The target is SigV from Paenibacillaceae, a sigma factor that directs RNA polymerase to promoters. The site is a largely helical surface in its C-terminal region, where hydrophobic side chains lie among charged ones.

Target sequence: MRAHTPNHSSKESDHLYKLIEENKEQLYRLAYSFVKNREDALDIVQETIYKAIVSIDTLRKPEFLKSWLYRIAINCSHNSLRKMRRMVVMDTSILENVMQHSDKNRDDIFDVRQALEKLDLKYKTVIILRFFEDMTLESVAEILDVPVSTVKTRLYRGLQKLKIDLQEVEHLEQSIK

Starting minibinder, 63 residues in three helices: MTPEERRIQRQMLIPSIDILIEALEKHPGDDEAEIKQAALEKAATFPPKQREALERLIARYFR

A model of the two together, with the target as the first chain:
Amino acid sequence: MRAHTPNHSSKESDHLYKLIEENKEQLYRLAYSFVKNREDALDIVQETIYKAIVSIDTLRKPEFLKSWLYRIAINCSHNSLRKMRRMVVMDTSILENVMQHSDKNRDDIFDVRQALEKLDLKYKTVIILRFFEDMTLESVAEILDVPVSTVKTRLYRGLQKLKIDLQEVEHLEQSIK
Amino acid sequence: MTPEERRIQRQMLIPSIDILIEALEKHPGDDEAEIKQAALEKAATFPPKQREALERLIARYFR
């Protein structure tokens, strides 16, 4: 090591490691929301941690460390989805078996998860971040690098598309009976 | 989960989504507490049993 005083990221690296430890379960849940596969979600978390560690020197403002980490996780999740193409994500029983936390409530609605898989990624992402990960509109906007107004528009349109899909399932079940 | 239980869940979910859509439309600012409050106020217009279920869904959406 040519520098015996790693001034660039020593303090920020310590903050990053602490942040990762504090958020690793949320990072996993976030990745799982996209890929619906335990092993793929764990791989995404590992890739996120690796990229964060090697990229910490690019972070200009320490106050953005958390949103920066989550942006890396979202990018890794999106890249993983592009590689998988035609993922099979409709088995809710698999989802319930992957999460082992008793407080990770299994009252997630099956039809919502199926409808989410039909959404364009930009709508799915804002819905996951705002409603499943409980991030503020400002935090979502910061993570995605878009205006808050864009986040609200995507939420509005994403929710409308979810409703249409749920209503369609309701009509199909009525006609079968 | 039975098909009837799934149908009942969907019937409760659709109104909760409508409530969220309306709250987003009516609150152009970025104040999430106002959006949540608007959603809860709309849920209060429903019959008591349905209201309780809607309030639980809204609470999940706004953790």

All structures here are predicted, and every outcome is computed from their interfaces rather than measured. Each step is compared with the parent sequence, the best design up to that point.

## Step 1: R10I+I21V

With R10I+I21V in binder helix 1, predicted binding is far weaker. Binder R10 starts with salt bridges to target D111, E170 and E173, while binder I21 rests against target Y156, L159 and Q160. Isoleucine cannot form those bridges, and valine has less reach than the isoleucine it replaces. The variant has no reliable placement on the target, and either replacement could be responsible.

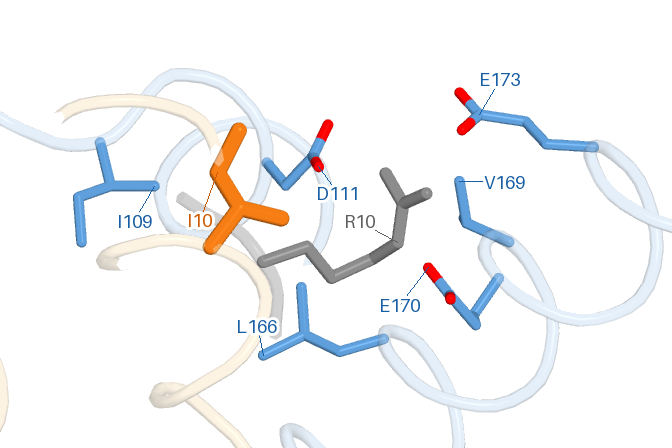
R10I laid onto the parent pose near target D111, E170 and E173, with the old side chain gray, the new one orange and target residues blue. In every panel, a dashed line is a polar contact in that particular model; the description keeps to bonds found in a majority of the models.

## Step 2: L13N

L13N is predicted to impair binding. The helix 1 leucine sits against target I109, V112 and L166, whereas the asparagine variant cannot be placed with confidence. Asparagine is similar in size but polar, so this hydrophobic patch probably offers its amide little in exchange for shedding water.

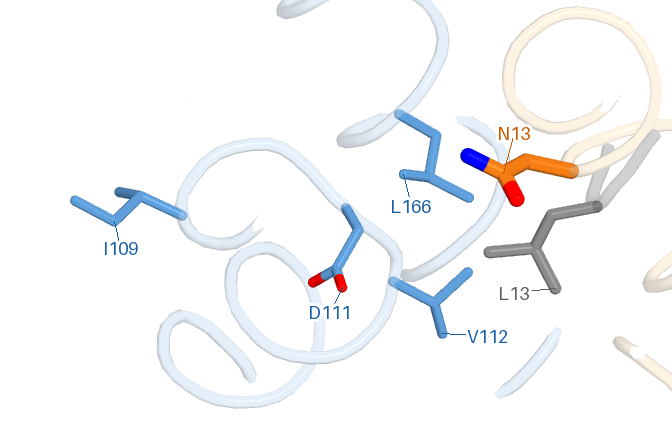
L13N beside target I109, D111, V112 and L166.

## Step 3: R10N+I14S

R10N+I14S ranks far lower. In the parent sequence, R10 pairs with the target's acidic cluster and I14, a turn along helix 1, lies against target K163, L166 and Q167. The replacements remove both a charge and a nonpolar surface, and no dependable pose remains. Their separate costs are unknown.

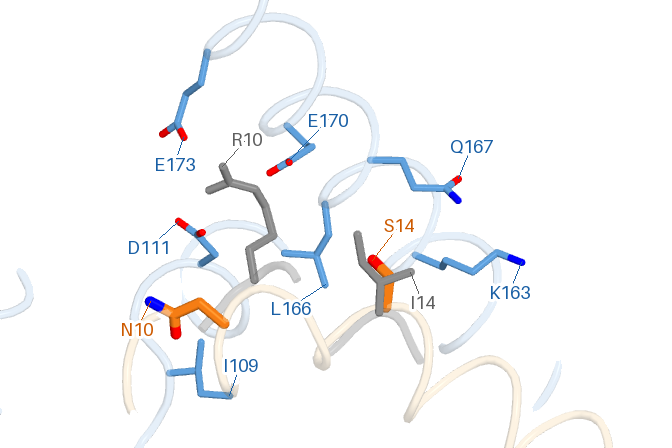
R10N+I14S laid onto the parent pose, with target D111, K163, L166, Q167, E170 and E173.

## Step 4: G29S+R60F

Predicted affinity rises sharply with G29S+R60F, which becomes the parent sequence. In the loop after binder helix 1, S29 keeps the backbone hydrogen bond that glycine makes to target K152. In helix 3, position 60 trades a salt bridge with target D108 for a glancing contact with target F131.

Elsewhere, binder L20 gains contact with target L159, and binder D30 forms a salt bridge with target K152. Binder I21 loses target Y156, and binder P28 loses its backbone bond to target K152. Serine may restrain the loop, or phenylalanine may help seat helix 3, but neither replacement is tested alone.

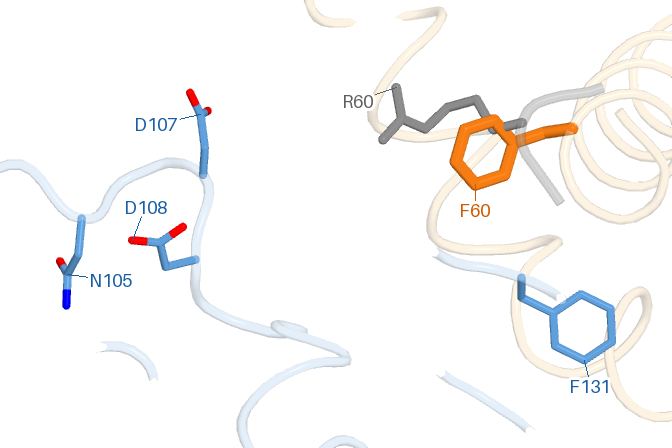
R60F with target N105, D107, D108 and F131.

## Step 5: F62Y

F62Y is predicted to destabilize the complex greatly. The helix 3 phenylalanine only grazes target R130, yet adding a hydroxyl leaves the binder without a convincing pose. So light a contact does not explain the loss; the hydroxyl may instead disturb the binder's own packing.

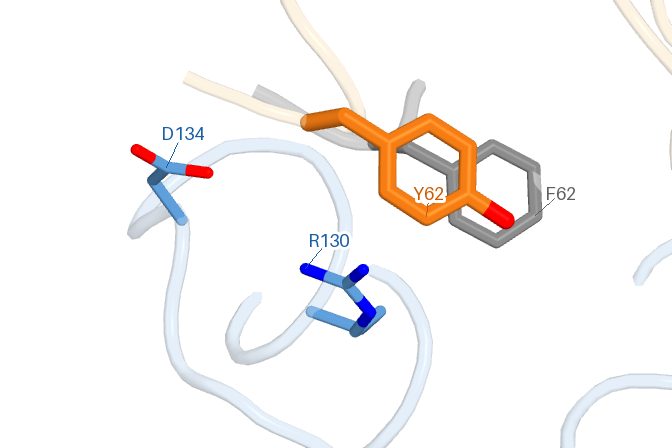
F62Y near target R130 and D134.

## Step 6: R10Y

R10Y makes predicted binding much weaker. In the current parent sequence, R10 no longer holds a consistent target contact. Tyrosine just brushes target I109, and binder E32 stops packing against target R130. These small changes leave the size of the drop unexplained, although a positive charge near the target's acidic residues may help even without fixed salt bridges.

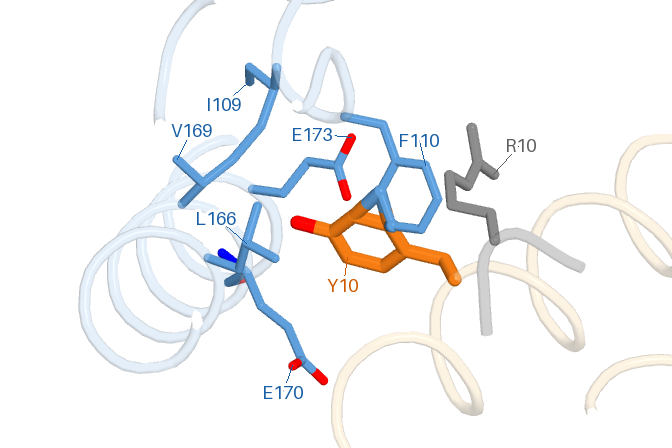
R10Y among target I109, F110, L166, E170 and E173.

## Step 7: E32S+Y61F

Predicted affinity is essentially unchanged by E32S+Y61F, so the parent sequence stays. E32, in binder helix 2, lies against target R130, T136 and L137, with a salt bridge to R130 and a hydrogen bond to the L137 backbone. Serine instead hydrogen-bonds to target R130 and D134. In helix 3, F61 keeps the tyrosine's contact with target F131 and adds target V112 and L162.

The pose also shifts. Binder D30 leaves target V148 and pairs with target R130, binder L13 and I17 gain contacts, and binder E25 and H27 lose their hold on target Y156 and K152, respectively. Gains and losses appear to balance.

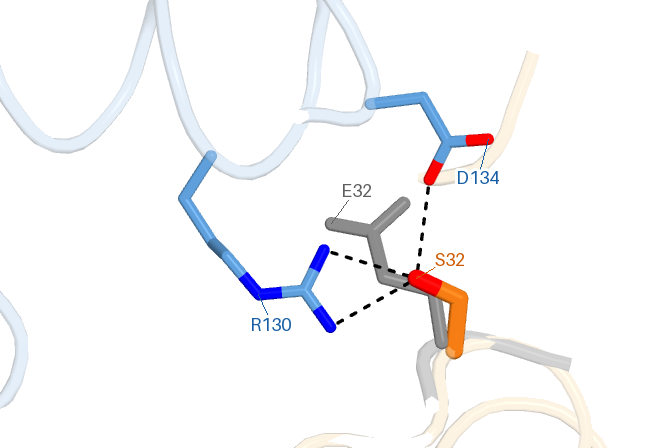
E32S beside target R130 and D134, with the old binder laid onto the new pose.

## Step 8: L20F

Predicted affinity falls steeply with L20F. The helix 1 leucine fits against target F131 and L159, and no reliable pose survives its replacement. Since phenylalanine is also hydrophobic, the likely problem is the size and rigidity of its ring.

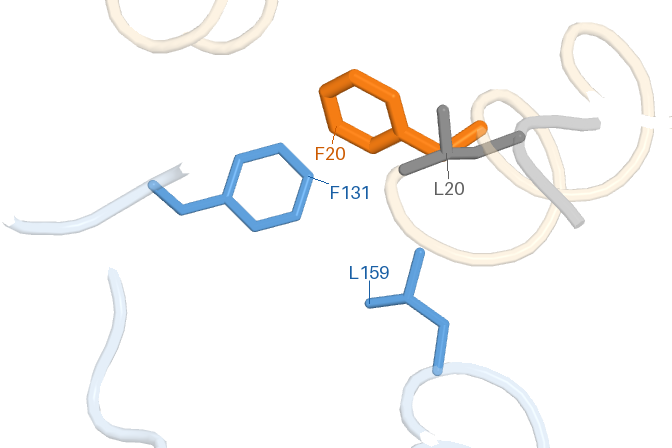
L20F with target F131 and L159.

## Step 9: I14K+I21S

I14K+I21S is predicted to impair binding severely. Binder I14 contacts target K163, L166 and Q167, and binder I21 contacts target L159 and Q160; the variant has no well-defined placement. Lysine would bring a like charge near target K163, while serine would cover less of target L159. Either could undermine this face of helix 1.

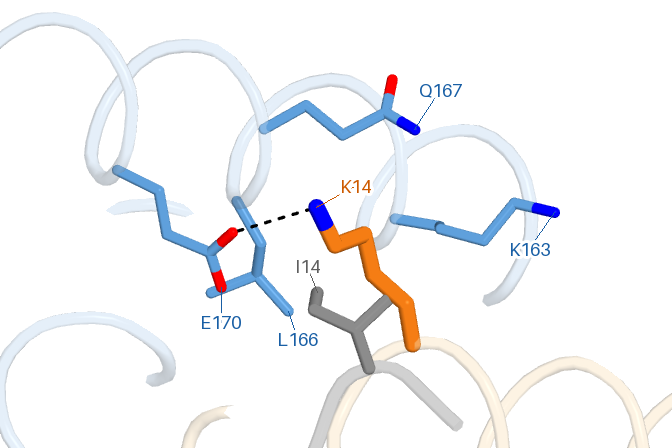
I14K near target K163, L166, Q167 and E170.

## Step 10: Y61E

Y61E ranks much lower. Tyrosine lies against target F131, but with glutamate the binder finds no dependable pose. Phenylalanine preserves that contact in step 7, which suggests that the ring matters more than the hydroxyl and that a carboxylate suits this nonpolar spot poorly.

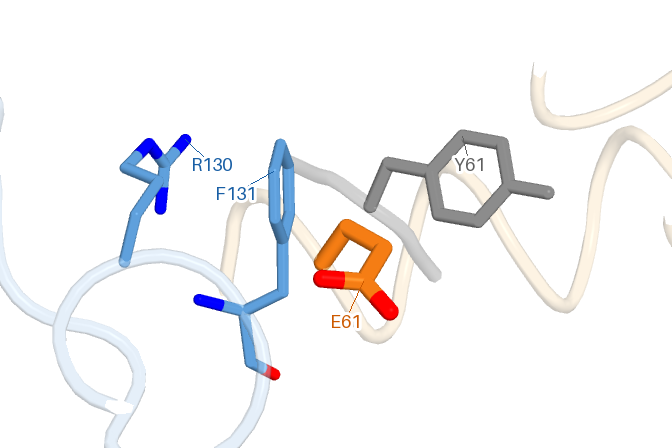
Y61E beside target R130 and F131.

## Step 11: L54F

With L54F in helix 3, predicted binding is far weaker. The leucine makes no consistent contact with the target, yet the variant cannot be placed reliably. Interface contacts offer no explanation, though a larger residue could disrupt how the binder's helices fit together.

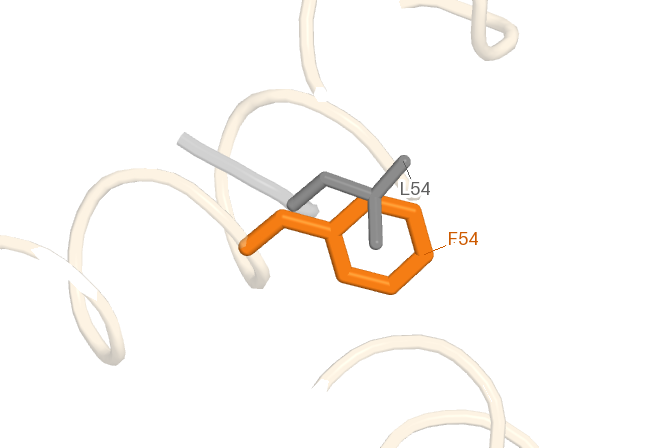
L54F, with no target residue close enough to draw.

## Step 12: I21M+D30W

I21M+D30W is predicted to destabilize the complex substantially. Methionine keeps the isoleucine's contacts with target L159 and Q160 and adds target Y156. In the binder loop, tryptophan lies against target L137, K152 and L155, giving up the aspartate's contact with target V148 and salt bridge to target K152.

Binder I17 and E25 gain interactions, but binder H27 loses its backbone bond to target K152. Binder E32 loses its bond to the target L137 backbone and approaches the like charge of target D134. The added packing apparently cannot repay the damaged polar network, although the two replacements are not separated.

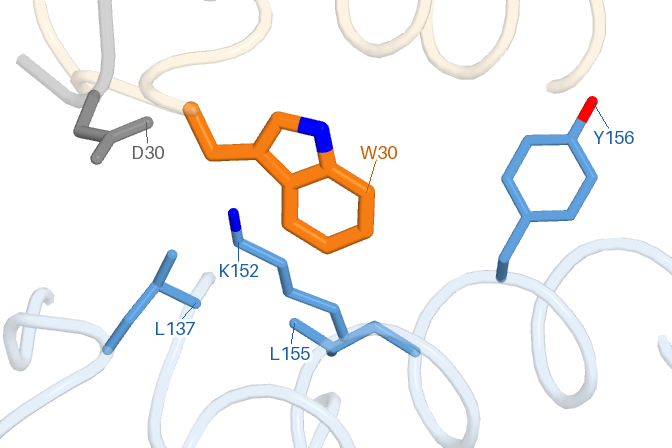
D30W with target L137, K152, L155 and Y156, the old binder laid onto the new pose.

## Step 13: R6F+L20R

R6F+L20R ranks far below the parent sequence. Binder R6 forms a salt bridge with target D107, and binder L20 meets target F131 and L159. The pair removes that bridge and introduces a long, charged side chain at a hydrophobic contact. Either change might account for the lack of a convincing pose.

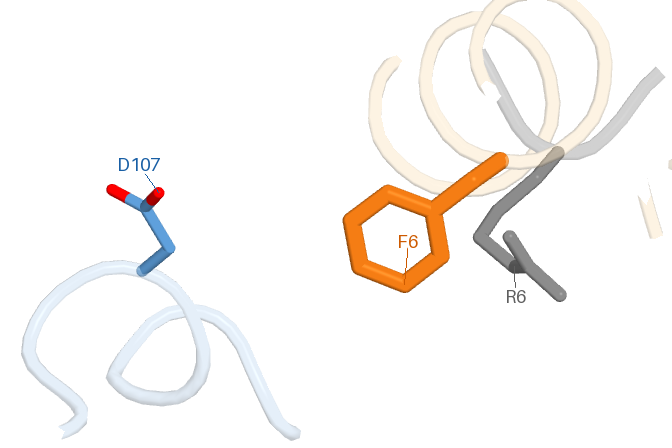
R6F near target D107.

## Step 14: E32F

With E32F, predicted affinity falls sharply. The ring still touches target R130 and L137, and binder I21 regains target Y156, but the glutamate's salt bridge and hydrogen bond are gone. Serine, tolerated alongside Y61F in step 7, retains hydrogen bonds here, so the requirement seems to be polar bonding rather than charge as such.

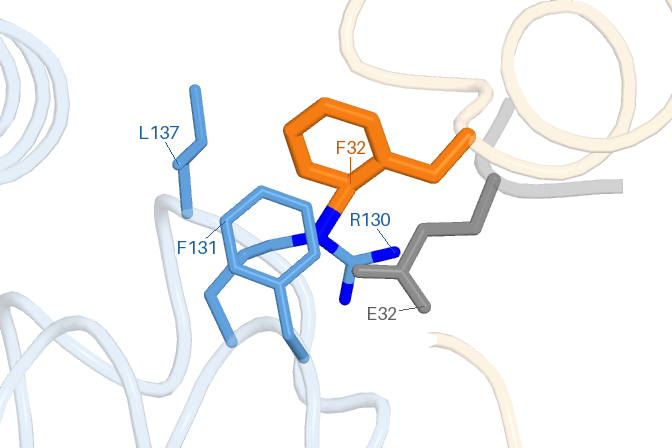
E32F with target R130, F131 and L137, the old binder laid onto the new pose.

## Step 15: P3E

P3E is predicted to improve binding and joins the parent sequence. Neither residue makes a lasting target contact from this position at the start of helix 1. Binder I35 gains contact with target K152, while binder L13, I17 and E32 lose packing against target L166, L159 and R130, respectively. These shifts do not explain the gain. Glutamate may act indirectly, since negative charge is generally favorable at a helix's N-terminus.

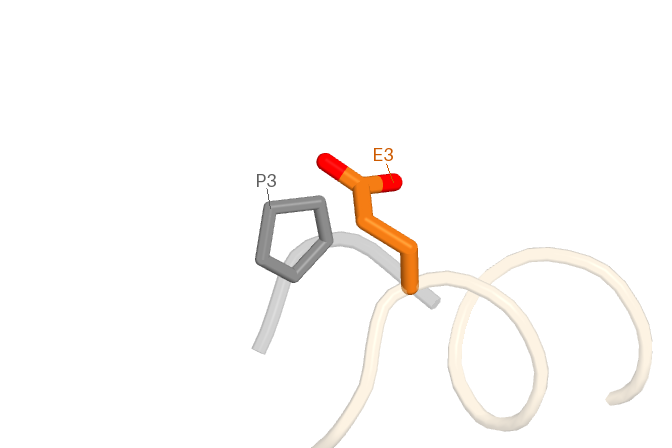
P3E, with no target residue near enough to show.

## Step 16: D18S+I21Q

Predicted binding is much weaker with D18S+I21Q. Binder D18 lies against target K163 and forms a salt bridge with it, while binder I21 covers target L159 and Q160. Serine gives up the charge, glutamine makes a hydrophobic contact polar, and no reliable pose remains. Both changes may contribute.

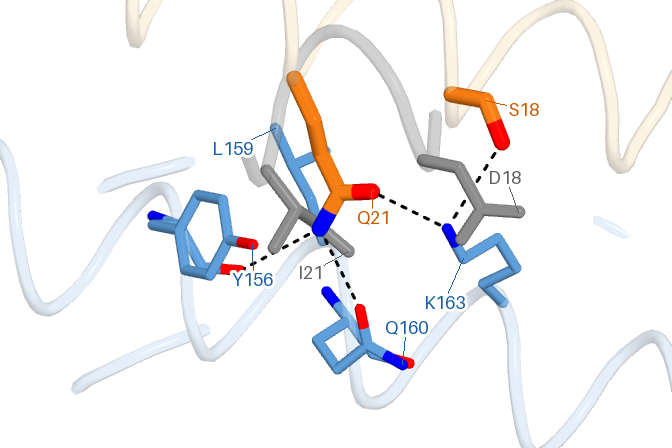
D18S+I21Q with target Y156, L159, Q160 and K163.

## The resulting design

The best design comes from step 15. It carries P3E+G29S+R60F and ranks far higher than the start, with a confidently predicted interface.

Final sequence: MTEEERRIQRQMLIPSIDILIEALEKHPSDDEAEIKQAALEKAATFPPKQREALERLIAFYFR

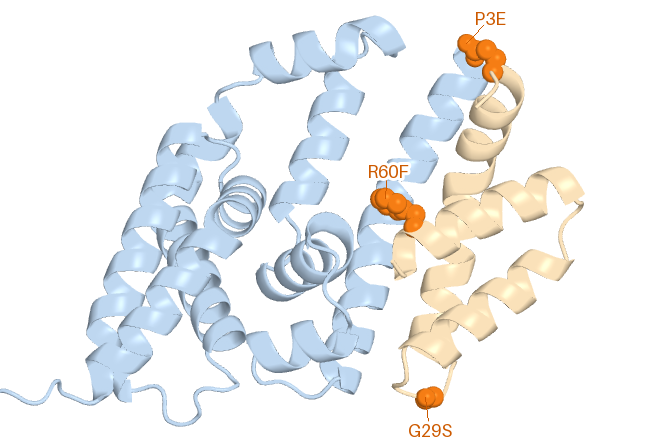
The whole final complex, target pale blue and binder pale orange, with side chains that differ from the start as orange spheres.

## What this target wants

The predictions favor an aliphatic face on binder helix 1: I14, I17, L20, I21 and L24 along the target stretch from L155 to Q167, with L20 also reaching target F131. Binder D18 flanks this face and pairs with target K163. Leucine is preferred to asparagine at binder position 13 and to phenylalanine at 20. Every variant replacing binder I14 or I21 ranks far lower, but each includes a second replacement, so the case for those isoleucines is less direct.

The binder loop and helix 2 are favored as polar partners. The backbones of binder H27 and S29 and the carboxylate of D30 hold target K152, while binder position 32 calls for a side chain that can bond to target R130. On helix 3, the predictions favor an aromatic ring at 61 against target F131, and the binder's terminal R63 pairs with target D134.

They also favor keeping binder E3 and the S29 and F60 pair. The changes to avoid are those that put polar groups on the hydrophobic face or exchange the polar anchors for large rings. Binder R10, L54 and F62 deserve caution too: despite little or no steady target contact in the improved design, single replacements at each greatly weaken predicted binding.